# Editing a nanobody against *Schizosaccharomyces pombe* omh6

The surface this nanobody covers on omh6 (O-glycoside alpha-1,2-mannosyltransferase homolog 6) is built mostly from helices and loops, with aromatic side chains lying among acidic ones.

Target sequence: MYFLILFSSNAELGEVLRTMRSVEDRFNKRFHYPWTFYGMDEFTEYFMSTTSTIASGHCEYGTKGITYTNHLQFILTISYLVHWDLSQVKPLVENNRLYQQRADALAQENLSYVYSPLFHSFQDWVVRSLLYHPQLEYDYVWRIEPGLKLVCEEKKDIFSTFKDSDIVFTNHVCERKHSGIYAMEEAIEEYKILNTQGDFSNIWVYSNNYTYCKYWPFNEILSLKQIRHNQTYTNLINYLLGSGGTYYHRWTESDILSAAFGVLRARANHMESVGFFLNDDVHYCPETIPYTGRCACL

Starting nanobody: EVQLLESGGGEVQPGGSLRLSCAASGFTFSHYYISWYRQAPGKQREWVSTITSGGNTNYAESVKGRFTISRDNAKNTLYLQMSSLRAEDTAVYYCARDTPYFGELSYRSYDYWGQGTLVTVKP

Computed backbone of the complex, before any changes:
């Protein structure tokens, strides 16, 4: 089963509606896949009524008030948040000398949000939700960022085209390695030593001593079947989460997921036939543009 | 350009109250989470409170029950009402734009800080 997912907030409703109109007009009006909205705040009735009116498929809203009762299976130092607020994660950051020392060091490397428990807890929450959120019990998810628009009509079913992939990506993003990224690489090398039976590969799509490239997370298809139900994936991702690296090393969810896909030799395919743009800043044009696709690729 | 301007700091006796303000400009204030941070002399910067775009509030344990964060989206202004002030609350208080943003693009991951306003609680 396939579905469309948006990580969003009530404040982004305008961009969400523009994205949904584009995706519905150019793709989903023919396929009626469900939409799942996932956010830190409770969605308002206005958000839910306006988005559900546009959707051609069923809408689900994954916020507080979902009955998340699996905390016993996942009793670690970090549990799922029942409410999307920072008070439930503050024991990880408040009066935590290691957290504060690492935040100061990372600030000297010109990283943003190094002091923000909101940013750190959100990165952790996204990854844990992909693993464990009870509303995400589908085989595949298409992750779509608010502000994304399709360049062409997509008459073929995008999901069936890529059904055997672990990840379907559109682009790579390359960044300078910060001290937190070196810490992730070190943690993964330790993981490999502890798990000598694994078939492991390079961590990143590309890297050198100073730069790493990872899958861009804002227009991708993920196999939740692999992420949730393959113990090889769940073991590595839980090892990374259990280190607290989103808090202590400012790891992002795309750092964790891209590293796991790289190390575990994920079956990655390029979404080369599907053009998109995100706001005015980023876009991808397919190499072949069909005459009948009503395309706006420049 | 993004600007955050704190005001309302000053000297106060233990047990007293102050109200801090943060005037925001250069971005759509109602779309962002905004946070208060503080830094005491010789100490590391620490989180105090956050208010979400939807109005939900969060507090550090050290200030819970004594501080109240609020926002007025019509005036693009963030507030921190501080009461029952203690000597350990002495710090420079900063407002910072935080993000409800669920993705990461390098040009949208920048945080922005105000200049700070000094709060002194006399011993």
């Amino acid at each position: 089963m396939y579905f469309l997912i948006l990580f969003s907030s009530n404040a982004e409703l305008g961009e969400v509606l523009r994205t949904m109109r584009s995706v519905e007009d150019r793709f989903n009006k023919r396929f009626h896949y469900p939409w799942t909205f996932y956010g830190m705040d409770e969605f308002t009735e206005y958000f839910m009524s306006t988005t559900s009116t546009i959707a051609s498929g069923h809408c689900e809203y994954g916020t507080k008030g979902i009955t998340y009762t699996n905390h016993l299976q996942f009793i670690l130092t970090i549990s799922y948040l029942v409410h999307w607020d920072l008070s439930q994660v503050k024991p990880l950051v408040e009066n935590n000398r290691l957290y504060q020392q690492r935040a100061d060091a990372l600030a000297q490397e010109n990283l943003s949000y190094v002091y923000s428990p909101l940013f750190h807890s959100f990165q952790d929450w996204v990854v844990r939700s992909l693993l464990y959120h009870p509303q995400l019990e589908y085989d595949y998810v298409w992750r779509i960022e608010p502000g994304l628009k399709l360049v062409c009509e997509e008459k073929k079913d995008i999901f069936s085209t890529f059904k055997d992939s672990d990840i379907v990506f559109t682009n790579h993003v390359c960044e300078r390695k910060h001290s937190g990224i070196y810490a992730m690489e070190e943690a993964i090398e330790e993981y490999k030593i502890l798990n000598t039976q694994g078939d492991f590969s390079n961590i990143w799509v590309y890297s050198n001593n100073y730069t790493y490239c990872k899958y861009w997370p804002f227009n991708e298809i993920l196999s939740l079947k692999q992420i949730r139900h393959n113990q090889t994936y769940t073991n590595l991702i839980n090892y990374l989460l259990g280190s607290g690296g989103t808090y202590y090393h400012r790891w992002t969810e795309s750092d964790i997921l891209s590293a796991a896909f790289g190390v575990l030799r994920a079956r990655a395919n390029h979404m080369e036939s599907v053009g998109f743009f995100l706001n005015d800043d980023v876009h991808y044009c397919p190499e072949t543009i069909p005459y009948t696709g009503r395309c706006a690729c420049l | 350009e993004v600007q955050l301007l704190e005001s309302g700091g000053g000297e106060v006796q233990p047990g007293g109250s102050l109200r801090l303000s943060c005037a925001a400009s250069g971005f759509t204030f109602s779309h962002y989470y905004i946070s208060w941070y503080r830094q005491a002399p010789g100490k590391q910067r620490e989180w105090v409170s956050t208010i979400t775009s939807g109005g939900n509030t969060n507090y550090a344990e050290s200030v819970k029950g004594r501080f109240t964060i609020s926002r007025d989206n019509a005036k693009n202004t963030l507030y921190l009402q501080m009461s029952s002030l203690r000597a350990e609350d002495t710090a420079v208080y900063y407002c910072a734009r935080d993000t409800p943003y669920f993705g990461e693009l390098s040009y949208r991951s920048y945080d922005y800080w105000g200049q700070g306003t000094l709060v002194t609680v006399k011993p």

At the outset, the binder's framework rests against target Y115 and P117, CDR1 and CDR2 hydrogen-bond to target D41, and CDR3 stretches from target Y113 to E145 and F218. Numbering is sequential along each chain rather than by an antibody scheme.

Every structure and effect on binding here is computed, not measured. Each design is compared with the parent sequence, meaning the best one so far.

## T50W+R97A

Carrying T50W+R97A, the binder forms a far weaker predicted interaction than the parent sequence does. In CDR2, T50 only grazes target L118, whereas tryptophan packs against it and Y68. In CDR3, alanine gives up a marginal contact with target Y113, and binder E104 leaves target F218. The extra bulk may disturb CDR3, but neither edit is isolated.

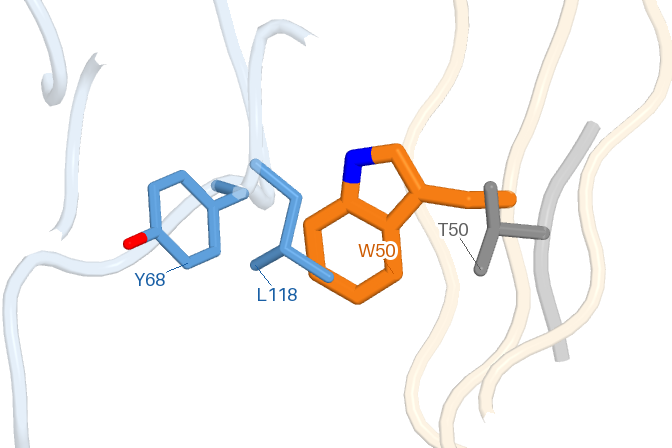
T50W beside target Y68 and L118, with the old side chain gray, the new one orange and target residues blue. These views use one predicted model apiece and draw its polar contacts as dashes; the text goes by what most predictions agree on, which may be fewer bonds.

## R97A+P100L+Y101W

This variant's predicted affinity is far lower than that of the parent sequence. Beforehand, binder Y101 hydrogen-bonds to target E145, while P100 brushes target S9. Tryptophan lacks tyrosine's hydroxyl and leucine removes proline's backbone constraint, so either might unsettle CDR3. The variant cannot be placed reliably on the target, which leaves that a guess.

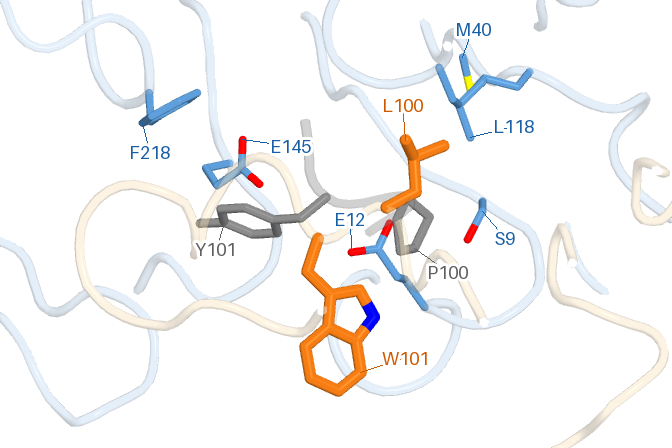
Y101W and P100L near target S9, E12, M40 and E145.

## R97A+E104D

The computed verdict on R97A+E104D is reduced binding. Binder E104 touches target F218 and S254 but sits near the like-charged E175. Aspartate keeps the first two partners and adds a salt bridge to target K214 and a hydrogen bond to T252. Those gains may be outweighed by R97A, or by a shift in pose that takes binder W47 off target L86.

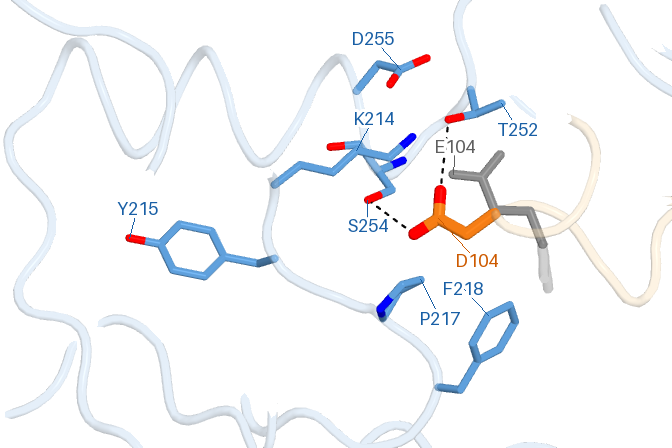
E104D among target K214, F218, T252 and S254.

## E104Y

With E104Y alone, the binder is predicted to hold the target more strongly, and this becomes the parent sequence. The acid near target E175 gives way to a ring that packs against target E145, W216, F218, L278 and V282, while its backbone hydrogen-bonds to E145. Binder R108 also gains a salt bridge to target D281. A neutral aromatic probably suits this acid-flanked hydrophobic patch better than a carboxylate does.

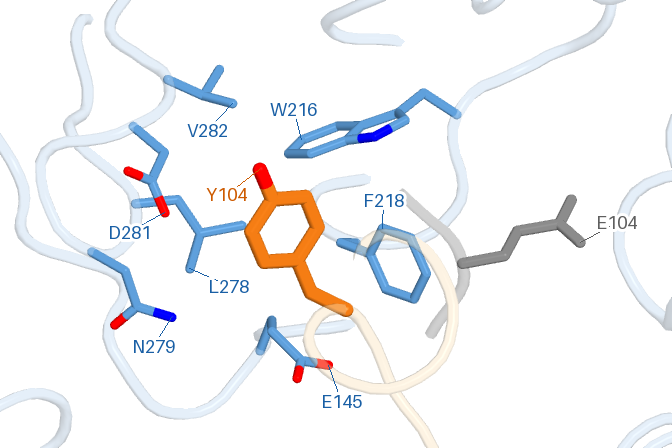
E104Y with target E145, W216, F218, L278 and V282, the old binder overlaid on the new pose.

## Y32N+S109G+Y112S

Modelled affinity is about the same with these edits, so the parent sequence stays. Binder positions 32 and 112 make no lasting target contact before or after, which may explain their tolerance. G109 gains a backbone hydrogen bond to target S112. Elsewhere CDR3 trades contacts: P100 picks up target M40 and F122 as F102 loses target L118 and F119.

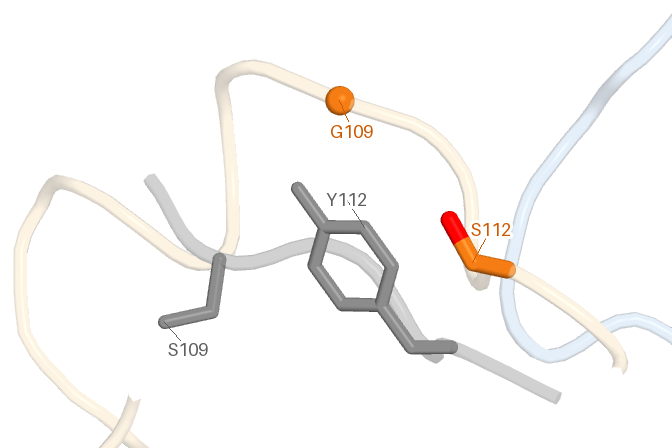
S109G and Y112S, the old binder overlaid on the new pose, with no target residue close enough to draw.

## R97A+Y104E+S106G

The predicted verdict here is greatly reduced binding, and no dependable pose emerges. In the parent sequence, binder R97 and S106 only skim target Y113, whereas Y104 is well packed around target W216 and F218. Losing that ring undoes the earlier gain and probably contributes, though the other edits may too.

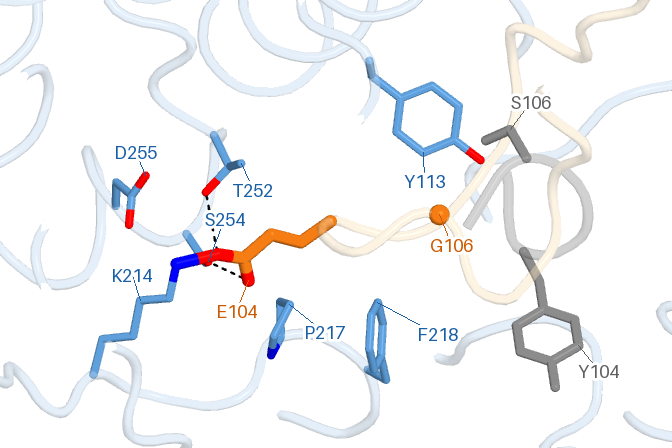
Y104E and S106G near target Y113, K214 and F218, the old binder overlaid on the new pose.

## R97A+Y104E+Y107W

Carrying these edits, the binder is expected to interact far more weakly than the parent sequence. Besides losing Y104, it gets a larger ring at 107, where tyrosine lies against target F218. The modelled placement is too uncertain to say what tryptophan does there.

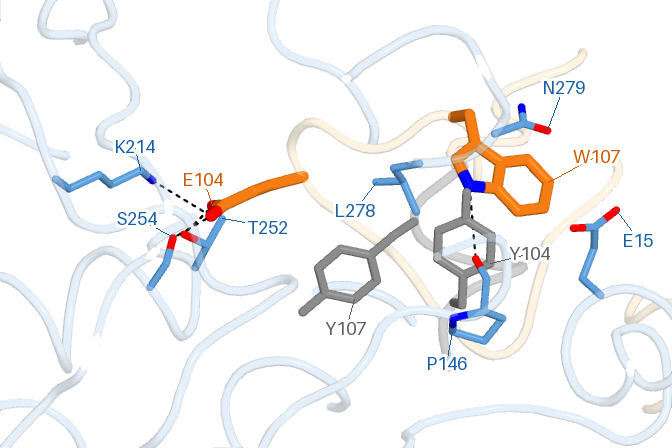
Y104E and Y107W near target E15, K214 and L278, the old binder overlaid on the new pose.

## R97A+Y101R+Y104E

This variant's computed affinity is far lower than that of the parent sequence. Binder Y101 ordinarily lies against target S8 and E12 and hydrogen-bonds to E145. Arginine could in principle pair with those acids, but there is no trustworthy pose to show it, and the accompanying edits obscure its effect.

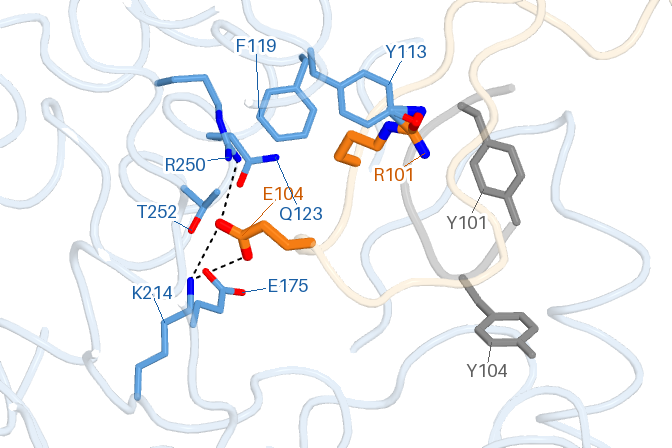
Y104E and Y101R near target Y113, E175 and K214, the old binder overlaid on the new pose.

## H31S+N56S+L105K

The verdict is essentially unchanged predicted binding, and the edits are dropped. Binder S31 loses histidine's contact with target A11, while S56 preserves the hydrogen bond to target D41. L105 has no stable partner, but lysine forms salt bridges with target E12 and E15, as binder Y101 slips off E12. The gains and losses may cancel.

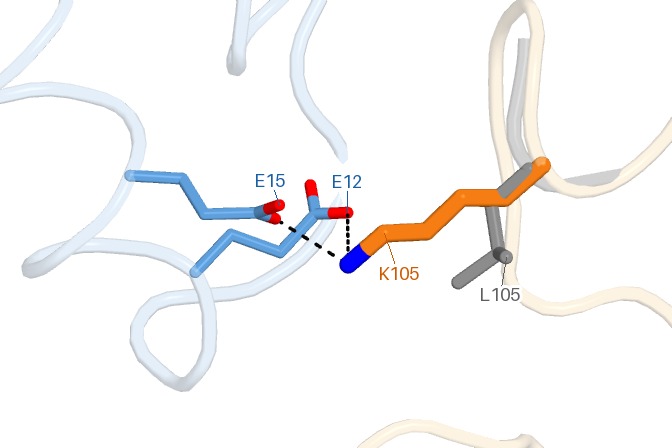
L105K beside target E12 and E15.

## T50V+N58G+L105K+S109G+Y110S

With this set, the binder forms a stronger modelled interaction, and all five edits carry forward. K105 gains a salt bridge to target E12, and G109 a backbone hydrogen bond to target S112. V50 and S110 remain marginal contacts, and G58 gives up target L86. Both new bonds also occur in designs with no predicted gain, so the contacts alone don't explain this one.

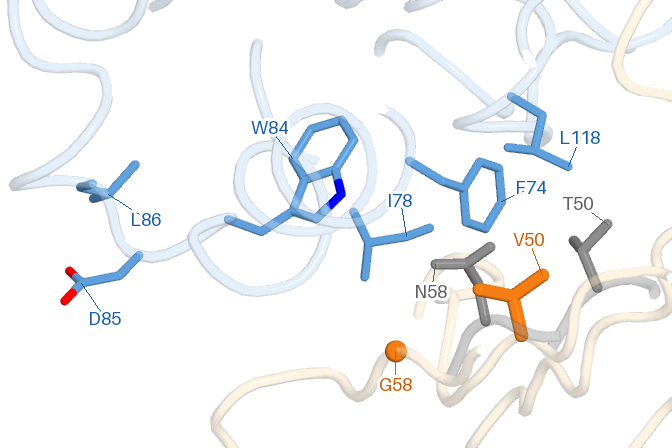
N58G and T50V near target W84, L86 and L118.

## I34M+G58N+A96V+F102W+S106Q

Predicted affinity is higher for this variant, which becomes the parent sequence. The pose shifts, and binder position 106 trades target Y113 for packing on F119 and a hydrogen bond to Q123, plausibly through glutamine's longer reach. Binder T99 gains target L118.

W102, however, only grazes target E145, where phenylalanine nestles among Y113, L118, F119 and F122. Binder positions 34, 58 and 96 make no consistent contact. No single edit can take the credit.

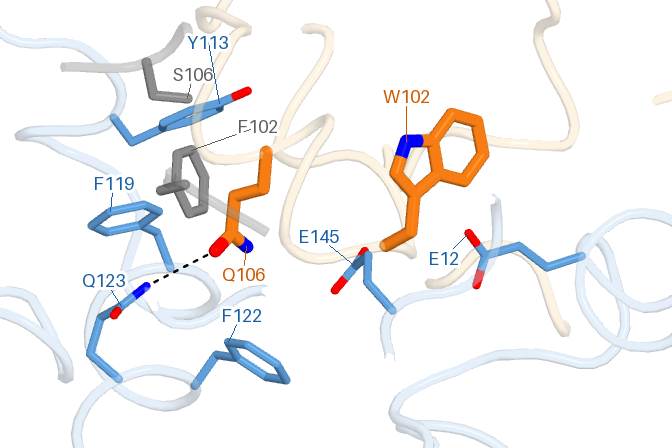
F102W and S106Q near target F119, F122, Q123 and E145, the old binder overlaid on the new pose.

## Y101R+W102F

The computed verdict on Y101R+W102F is sharply reduced binding. Binder Y101 packs against target S9 and E12, whereas arginine forms salt bridges with E12 and E15. F102 settles against target M40 and F122, and binder T99 loses target L118. These attractive-looking contacts hardly explain the drop. Since earlier parent sequences carry F102, arginine is the likelier cause, though it is not tested alone.

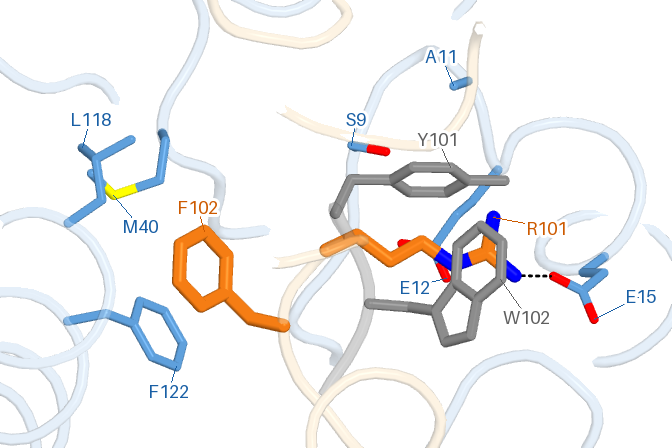
W102F and Y101R near target E12, E15, M40 and F122.

## N58T+D98M

Carrying N58T+D98M, the binder has a far weaker predicted interaction than the parent sequence. D98 in CDR3 hydrogen-bonds to target S116, which methionine merely brushes. T58 finds target H71 in a shifted pose, where binder Y33, Q44 and R45 lose contacts with target L118, D104 and Y115, respectively. D98 may help hold the binder in register, though T58 could also drive the movement.

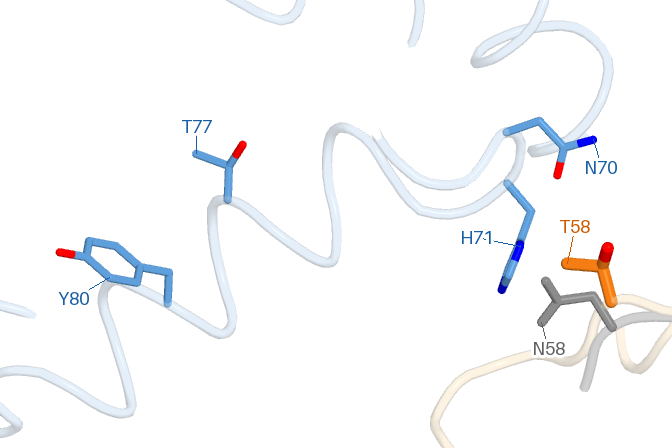
N58T near target N70, H71, T77 and Y80.

## W102R

The W102R variant's expected affinity is lower than that of the parent sequence. In place of tryptophan's light touch on target E145, arginine pairs with target E175 but approaches the positive K214. The pose shifts, costing binder Y104 its backbone bond to E145 and binder Y101 its packing on target E12. Repulsion and displacement seem to outweigh the salt bridge.

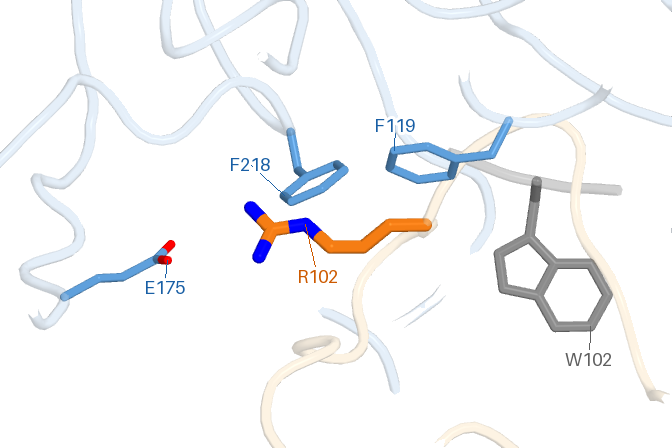
W102R near target F119, E175 and F218, the old binder overlaid on the new pose.

## What the predictions favor

The best design is the one produced by I34M+G58N+A96V+F102W+S106Q. Relative to the start it carries I34M+T50V+A96V+F102W+E104Y+L105K+S106Q+S109G+Y110S, with far better predicted binding and a confidently modelled interface.

Final sequence: EVQLLESGGGEVQPGGSLRLSCAASGFTFSHYYMSWYRQAPGKQREWVSVITSGGNTNYAESVKGRFTISRDNAKNTLYLQMSSLRAEDTAVYYCVRDTPYWGYKQYRGSDYWGQGTLVTVKP

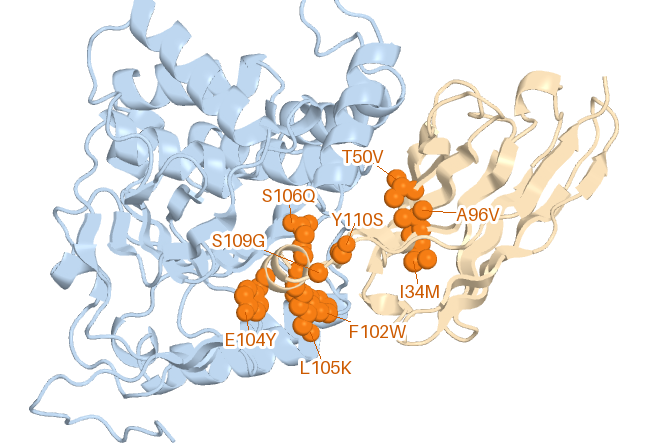
The final complex, with the target pale blue, the binder pale orange and side chains that differ from the start as orange spheres.

The clearest predicted preference is for tyrosine over an acid at binder 104, against target W216, F218 and L278. The favored interface also puts binder aromatics Y37, W47 and W113 on target Y115 and P117, and binder Y101 on target S9 and E12. Polar binder residues supply the bonds: T52 and N56 to target D41, D98 to S116, Q106 to Q123, and positively charged R108 to D281.

The predictions disfavor arginine at binder 102, despite its salt bridge. Replacing binder R97, D98 or Y101 also looks risky, although that evidence comes only from combined edits.